# Designing an antibody Fv against large ribosomal subunit protein bL17

Target, bL17: MARKLGRTTDHRMALLRNLASDLIIHERIETTEAKAKELKSVVEKMITLGKRGDLHARRQASSFLYNQEANENESVIQKLFDDVAPRYEDRQGGYTRVLKLGARQGDGANMAIIELV

Starting Fv, numbered sequentially along each chain: VH: QVQLQQSGPRLVRPSQTLSLTCAISGDSISSKKAAWSWIRQSPSRGLEWLGRTRYYTKYFNDYAVSVKSRITVNPDTSRNQFTLQLNSVTPEDTALYYCARQGSAASGGLPDAFDYWGQGTLVTVSS VL: QSALTQPASVSGSPGQSITISCTGTSSDVRVMLLVNWYQQHPDKAPKVLLYETDKRPSGVSSRFSGSKSGNTASLTISGLQAEDQADYHCSSDPNRFTWVFGGGTKLTVL

In silico complex, binder last:
């Protein structure tokens, strides 16, 4: 049965926020091809905010990403602004790529890797 | 043109620390377009990537799991060089050691490829 | 040992095409997403030959080409020449923080 519109949207956004945070932490994740394509747009927007680097950009990124520990010494937001985004100072877009893996065993879902370039 | 020049002792005793230096010319240890790696080669293991240092807003290090507890890679911006320290060596650490520049996908270089290498230093670990 | 498996040796005659394979272990498909190839002549450091599976750096002959099918990457050398006699190594990153190499393939030209 289809979920109520608002709950379906909230669940989808929560999933995207988790995946985006995971991609920034691990710089490569495996997911379905459909989610990878959606995630590409989202994470590249986050990296663009990181490149701006100002307080408003940091607030926008913080309002979307879960500010969890990326590693022992930094949060996801810190990693985005201090490590990931500065890598792309000479580049406009194209910060991620999607690599198709084909169907997985079991349910046959089309799988992909999305990674930071 | 980028050149990497290695130096350091060729004989190290077991349990001691192996230390090697890689001097960079034609590029900067602080370049945002590259990372700086140590790789070794032996007949039994082939090529093994050991670790790297890279700079964006600060230096970040990544190490191979197999040596993570023993390795340190240190940049030296004043001398434009970087060093390998490998603690508690055993004869299994006997190898030809290379430093190498690793391109960055983010800066439009050869992404993750080791495009410039030092001349190699054969280090023997024995008593 | 190696997370990437290469044949120990391959041989060919001048003018032929040969292919060197590089196969990831079955437990980690991500090891084989993008593969780099290096050529190493005796007593010299490796030189990058291909990156991102099939791309050639400036100055590398178009006789070298790469492809990938499943968890196997292939380096093909067409129009084999005597100077192609060397060791060939494949490399990949099982995660974005570490790199691995194959065991290497010795190519002998006639």
């Amino acid at each position: 049965m289809a979920r109520k519109l608002g709950r379906t949207t909230d669940h989808r956004m929560a999933l995207l926020r988790n995946l985006a945070s995971d991609l920034i932490i691990h710089e490569r994740i495996e997911t379905t091809e459909a989610k990878a394509k959606e995630l590409k747009s989202v994470v590249e927007k986050m990296i663009t905010l990181g490149k701006r680097g100002d307080l408003h950009a940091r607030r926008q990124a913080s309002s979307f990403l879960y500010n969890q520990e990326a590693n022992e010494n930094e949060s996801v937001i810190q990693k985005l602004f201090d490590d990931v985004a500065p890598r792309y100072e000479d580049r406009q877009g194209g910060y991620t790529r999607v690599l198709k893996l084909g169907a997985r065993q079991g349910d046959g879902a089309n799988m992909a890797i999305i990674e930071l370039v | 043109q980028v050149q990497l020049q290695q130096s350091g002792p060729r004989l190290v005793r077991p349990s001691q620390t192996l230390s090697l230096t890689c001097a960079i010319s034609g590029d900067s240890i602080s370049s945002k377009k590259a990372a700086w790696s140590w790789i070794r080669q032996s007949p039994s293991r082939g090529l093994e990537w050991l670790g790297r240092t890279r700079y964006y807003t600060k230096y970040f290090n990544d190490y191979a799991v197999s040596v993570k507890s023993r390795i340190t890679v240190n940049p030296d911006t004043s001398r434009n060089q970087f060093t390998l320290q490998l603690n508690s060596v055993t004869p299994e650490d006997t190898a030809l050691y290379y430093c190498a520049r690793q391109g960055s996908a983010a800066s439009g270089g050869l992404p993750d490829a080791f495009d410039y290498w030092g001349q190699g230093t054969l280090v023997t670990v024995s008593s | 040992q190696s997370a990437l498996t290469q044949p120990a040796s391959v041989s060919g005659s001048p003018g032929q095409s040969i292919t060197i394979s590089c196969t990831g272990t079955s437990s980690d498909v991500r090891v084989m997403l993008l593969v780099n190839w290096y050529q190493q002549h005796p007593d010299k450091a490796p030189k990058v030959l291909l990156y991102e599976t099939d791309k050639r750096p400036s100055g590398v002959s178009s006789r070298f080409s790469g492809s990938k099918s499943g968890n196997t990457a292939s380096l093909t050398i067409s129009g084999l020449q005597a100077e192609d006699q060397a060791d060939y190594h494949c490399s990949s990153d099982p995660n974005r923080f570490t790199w691995v190499f194959g065991g290497g393939t010795k190519l002998t030209v006639l």

All structures and effects described here are a model's predictions, plausible but untested by experiment.

## Heavy CDR1 and the light loops

Trial 1 combined heavy K32->H with light L34->I, E52->D and F97->N, and was expected to reduce affinity greatly. No reliable pose emerged. The old residues had formed salt bridges (heavy K32 to target E89, light E52 to target R97) and packing contacts (light L34 on target L99, light F97 on target H26 and E27). No single substitution could be blamed, and the starting design remained the reference.

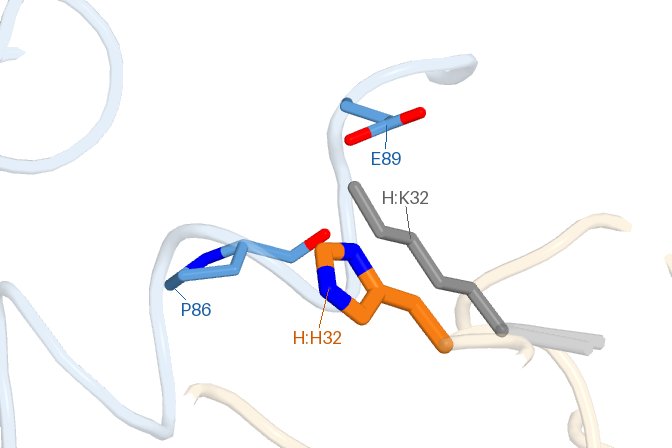
Heavy K32->H near target P86 and E89, with the old side chain gray, the new one orange and the target's residues blue. Each close-up shows one of several predicted models, with close polar atoms joined by dashes; only those that persist from model to model count as bonds in the text.

Trial 2, light V31->Y, was computed to be favorable and became the reference. Neither side chain touched the target consistently, and neighboring light R30 lost its packing against target I113, so the contacts did not explain the gain.

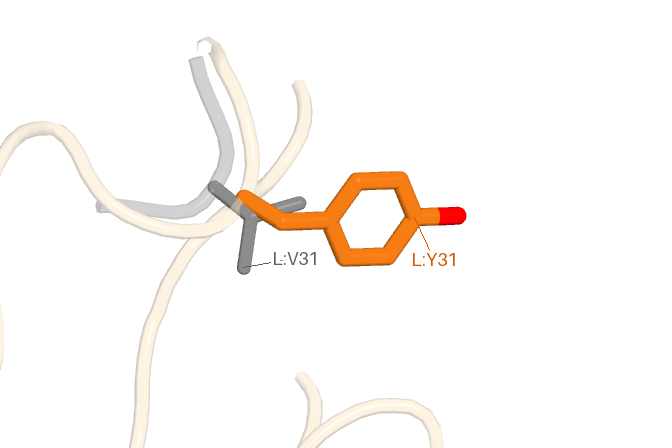
Light V31->Y, with no target residue near enough to draw.

## Heavy CDR2 and light CDR2 and CDR3

Heavy F60->W, in trial 3, was expected to leave affinity about unchanged and was not kept. Phenylalanine had rested on target D83, and the larger ring also reached E74 and D82. Light R30 regained target I113, while heavy K33 lost a salt bridge to target D90, so gains and losses may have cancelled.

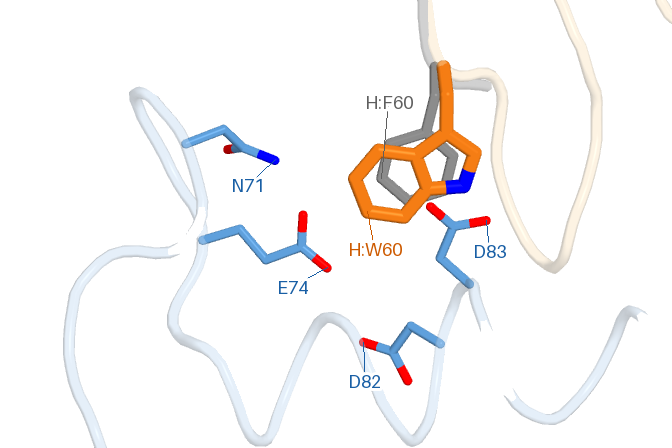
Heavy F60->W with target N71, E74, D82 and D83.

Trial 4 paired heavy F60->D with light R96->I and was expected to hurt badly. The variant could not be placed reliably and was dropped. Aspartate may have been repelled by target D83, where the ring had lain. Isoleucine removed a positive charge near target R28 and R97, but also replaced a long side chain that had packed against target E27 and R28.

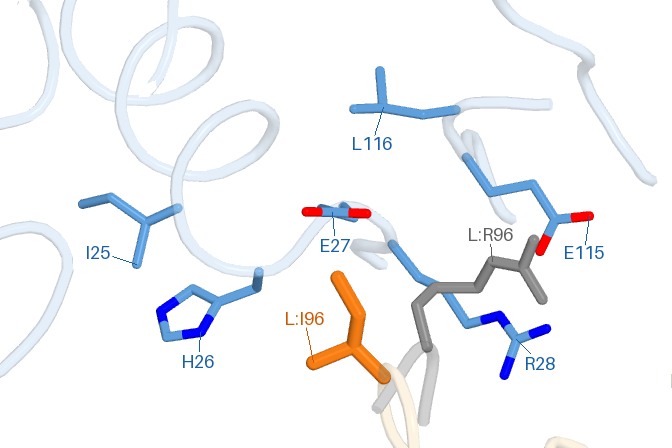
Light R96->I, overlaid on the earlier pose, with target I25, H26, E27, R28, E115 and L116.

In trial 5, heavy Y56->D and F60->N were together computed to be unfavorable, and the reference stood. Heavy Y56 had covered target D83, P86 and R87, whereas aspartate lay against D82 and D83, close to the latter's negative charge. Heavy N60 only grazed target D83. The lost ring packing plausibly outweighed a new salt bridge from heavy K58 to target E74.

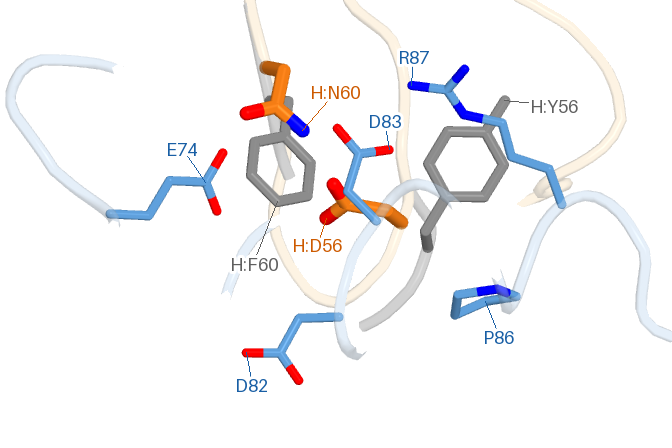
Heavy Y56->D and F60->N with target E74, D82, D83, P86 and R87.

Heavy T57->L and light F97->I, in trial 6, were expected to reduce affinity sharply and were discarded. Leucine packed against target D82 and P86 but lacked the hydroxyl for threonine's hydrogen bond to the D82 backbone. Isoleucine lost the ring's contact with target H26 and E27. Either loss could have been responsible.

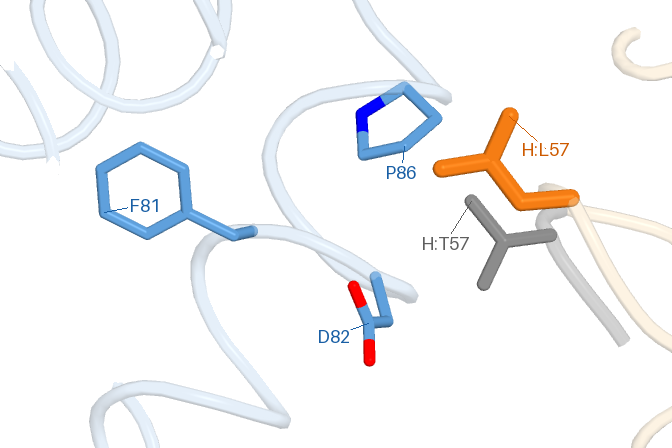
Heavy T57->L with target F81, D82 and P86.

Trial 7 made light D93->W alone, which was expected to hurt and was not kept. The backbone hydrogen bond to target R28 survived, but the salt bridge to it did not. Heavy D112 gained a salt bridge to target R97 and light L33 reached target L101 without making up the difference, suggesting that pairing with the charge of target R28 mattered.

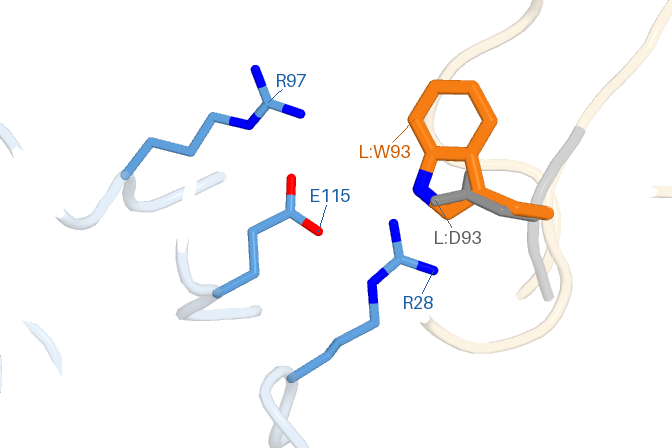
Light D93->W with target R28, R97 and E115.

Trial 8, heavy Y56->E with light T53->N, was expected to enhance affinity and became the reference. The contacts offered no clear reason. Glutamate still lay against target D83 and R87, but lost P86 and brought a like charge near D83. Light position 53 had no lasting target contact before or after.

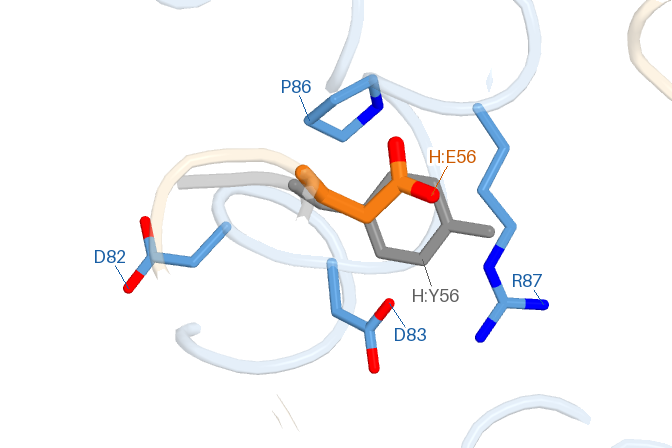
Heavy Y56->E with target D82, D83, P86 and R87.

## The light loops and the heavy-chain contacts

Trial 9 joined heavy A106->V to light L33->D, R96->K and F97->R, a set computed to be strongly unfavorable. It gave no dependable pose and was dropped. Heavy A106 had fitted against target R87 and Y88, and light L33 against target R28, L99 and I113. Light R96 and F97 had together covered target H26 through R28. Putting charges in place of the nonpolar leucine and phenylalanine was a possible cause.

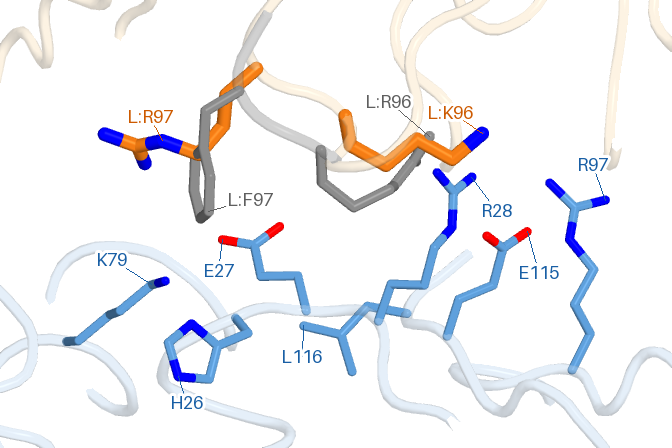
Light R96->K and F97->R, overlaid on the earlier pose, with target H26, E27, R28, K79, R97, E115 and L116.

For trial 10, heavy F60->K with light L33->H, D93->Y and N95->E, a large reduction in affinity was expected. The pose was again uncertain, and the reference stayed. The set removed the ring on target D83, the leucine on target L99 and I113, and the acid paired with target R28. Light N95 had only brushed that arginine.

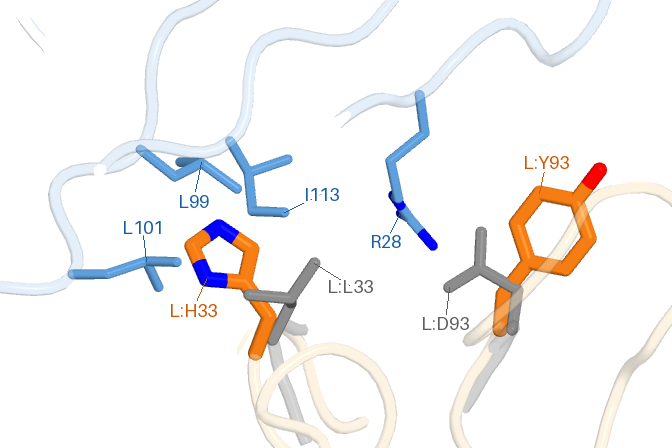
Light L33->H and D93->Y, overlaid on the earlier pose, with target R28, L99, L101 and I113.

Trial 11 combined heavy A35->H and E56->Y with light L34->Y and R96->K. It was expected to help and became the reference. Light Y34 hydrogen-bonded to target R97 and E115, which leucine had scarcely reached. Light K96 stayed against target E27 and R28 and added a hydrogen bond to the L116 backbone. Heavy Y56 returned to target P86 and R87, while heavy H35, like the alanine, made no stable contact.

Nearby, target E30 gained a salt bridge from light R30 and a hydrogen bond from light Y31, although light E52 lost its bridge to target R97. The new polar contacts probably contributed, but no substitution was isolated.

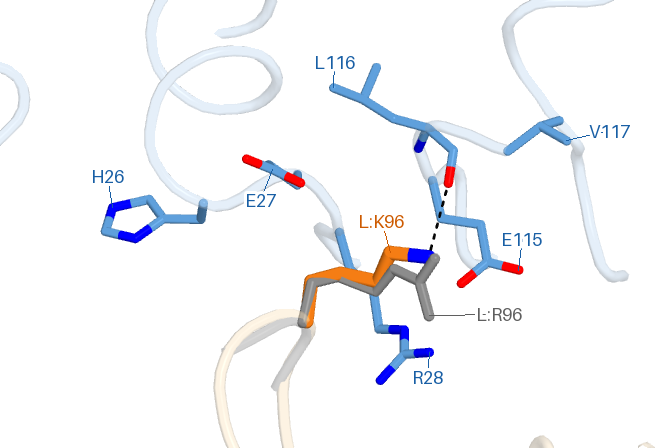
Light R96->K with target H26, E27, R28, E115, L116 and V117.

## Heavy CDR3

Heavy A105->P, in trial 12, was computed to be roughly neutral and was not adopted. Alanine had skimmed target R91 and V117, and proline settled against V117, apparently adding little.

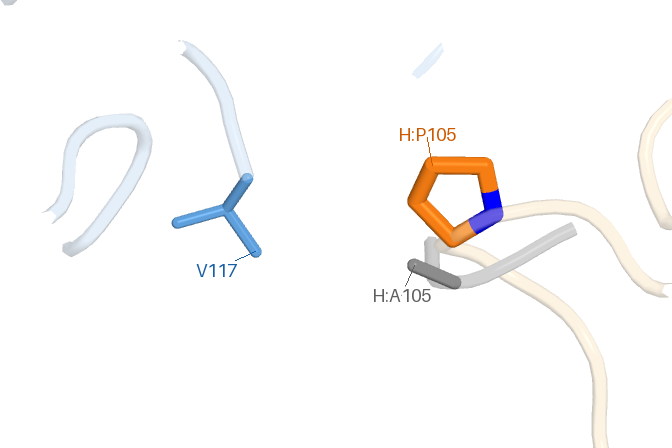
Heavy A105->P with target V117.

## The light loops and heavy CDR2

Trial 13 made light Y31->V, Y34->L, N53->T and K96->R, and was expected to reduce affinity, leaving the reference in place. Valine lost target E30, L101 and I113, leucine lost the hydrogen bonds to target R97 and E115, and arginine lost the bond to target L116. Light E52 recovered its bridge to target R97. Only heavy H35 still differed from the start, so it was evidently insufficient alone.

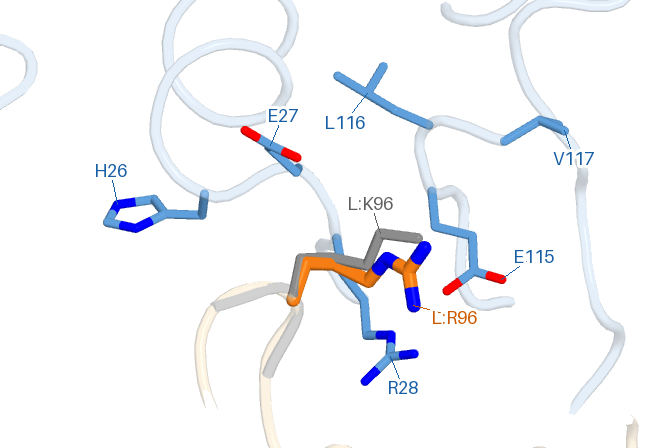
Light K96->R with target H26, E27, R28, E115, L116 and V117.

In trial 14, heavy Y56->K with light Y31->W, D93->S and P94->V was computed to be unfavorable and was set aside. Lysine kept target R87 but lost P86. Tryptophan preserved the packing on target E30, L101 and I113 without the hydrogen bond to E30. Serine hydrogen-bonded to target R28 but could not form a salt bridge, and valine lost proline's faint contact there.

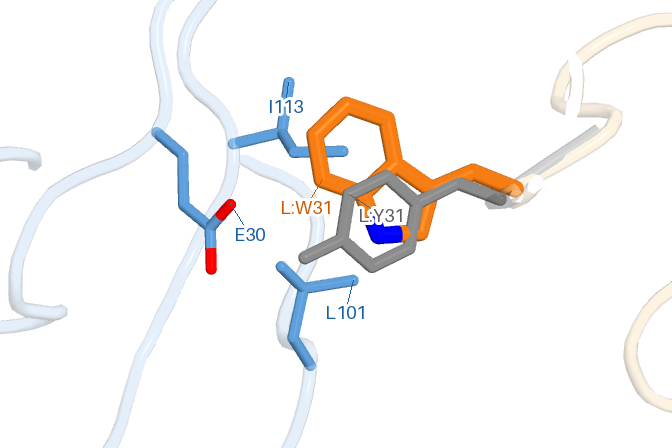
Light Y31->W with target E30, L101 and I113.

Trial 15, light Y34->F and K96->V, was expected to hurt severely and was not kept. Phenylalanine packed against target R97 and L99, and valine against target E27 and R28, but the hydrogen bonds to target R97, E115 and L116 vanished. Light R30 also lost its bridge to target E30 and light F97 left target H26, while light P94 gained a backbone hydrogen bond to target R28. Packing alone seemed a poor replacement for the hydroxyl, the amine or both.

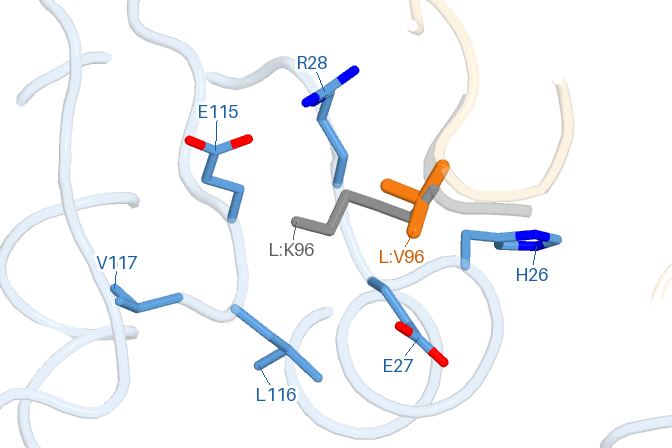
Light K96->V with target H26, E27, R28, E115, L116 and V117.

## The whole interface

The best design came from trial 11 and carried heavy A35->H and light V31->Y, L34->Y, T53->N and R96->K. It was computed to be far more favorable than the start, with a confidently modelled interface.

Final Fv: VH: QVQLQQSGPRLVRPSQTLSLTCAISGDSISSKKAHWSWIRQSPSRGLEWLGRTRYYTKYFNDYAVSVKSRITVNPDTSRNQFTLQLNSVTPEDTALYYCARQGSAASGGLPDAFDYWGQGTLVTVSS VL: QSALTQPASVSGSPGQSITISCTGTSSDVRYMLYVNWYQQHPDKAPKVLLYENDKRPSGVSSRFSGSKSGNTASLTISGLQAEDQADYHCSSDPNKFTWVFGGGTKLTVL

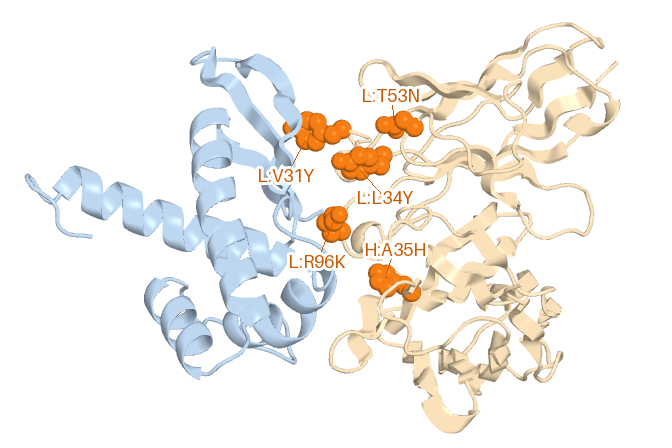
The final complex, with the target pale blue, the binder pale orange and side chains that differ from the start as orange spheres.

On the light chain, the predictions favored side chains that both packed and hydrogen-bonded: tyrosine at 31 by target E30, tyrosine at 34 by target R97 and E115, and lysine at 96 by the target L116 backbone. They also favored an acid at light 93 for target R28, leucine at light 33 over target L99 and I113, and an aromatic ring at light 97 on target H26 and E27.

On the heavy chain, they favored an aromatic ring at 60 on target D83 and threonine at 57 for the target D82 backbone. The best design retained salt bridges from heavy K32 to target E89 and heavy R54 to target D83. Heavy 56 was less clear, since tyrosine and glutamate each appeared in an improved design.

The predictions disfavored charges at heavy 60 or light 33 and 97, loss of the acid at light 93, and nonpolar replacements for hydrogen-bonding side chains. Most of these preferences were inferred from grouped substitutions, with the cost of light D93->W the only loss seen in isolation.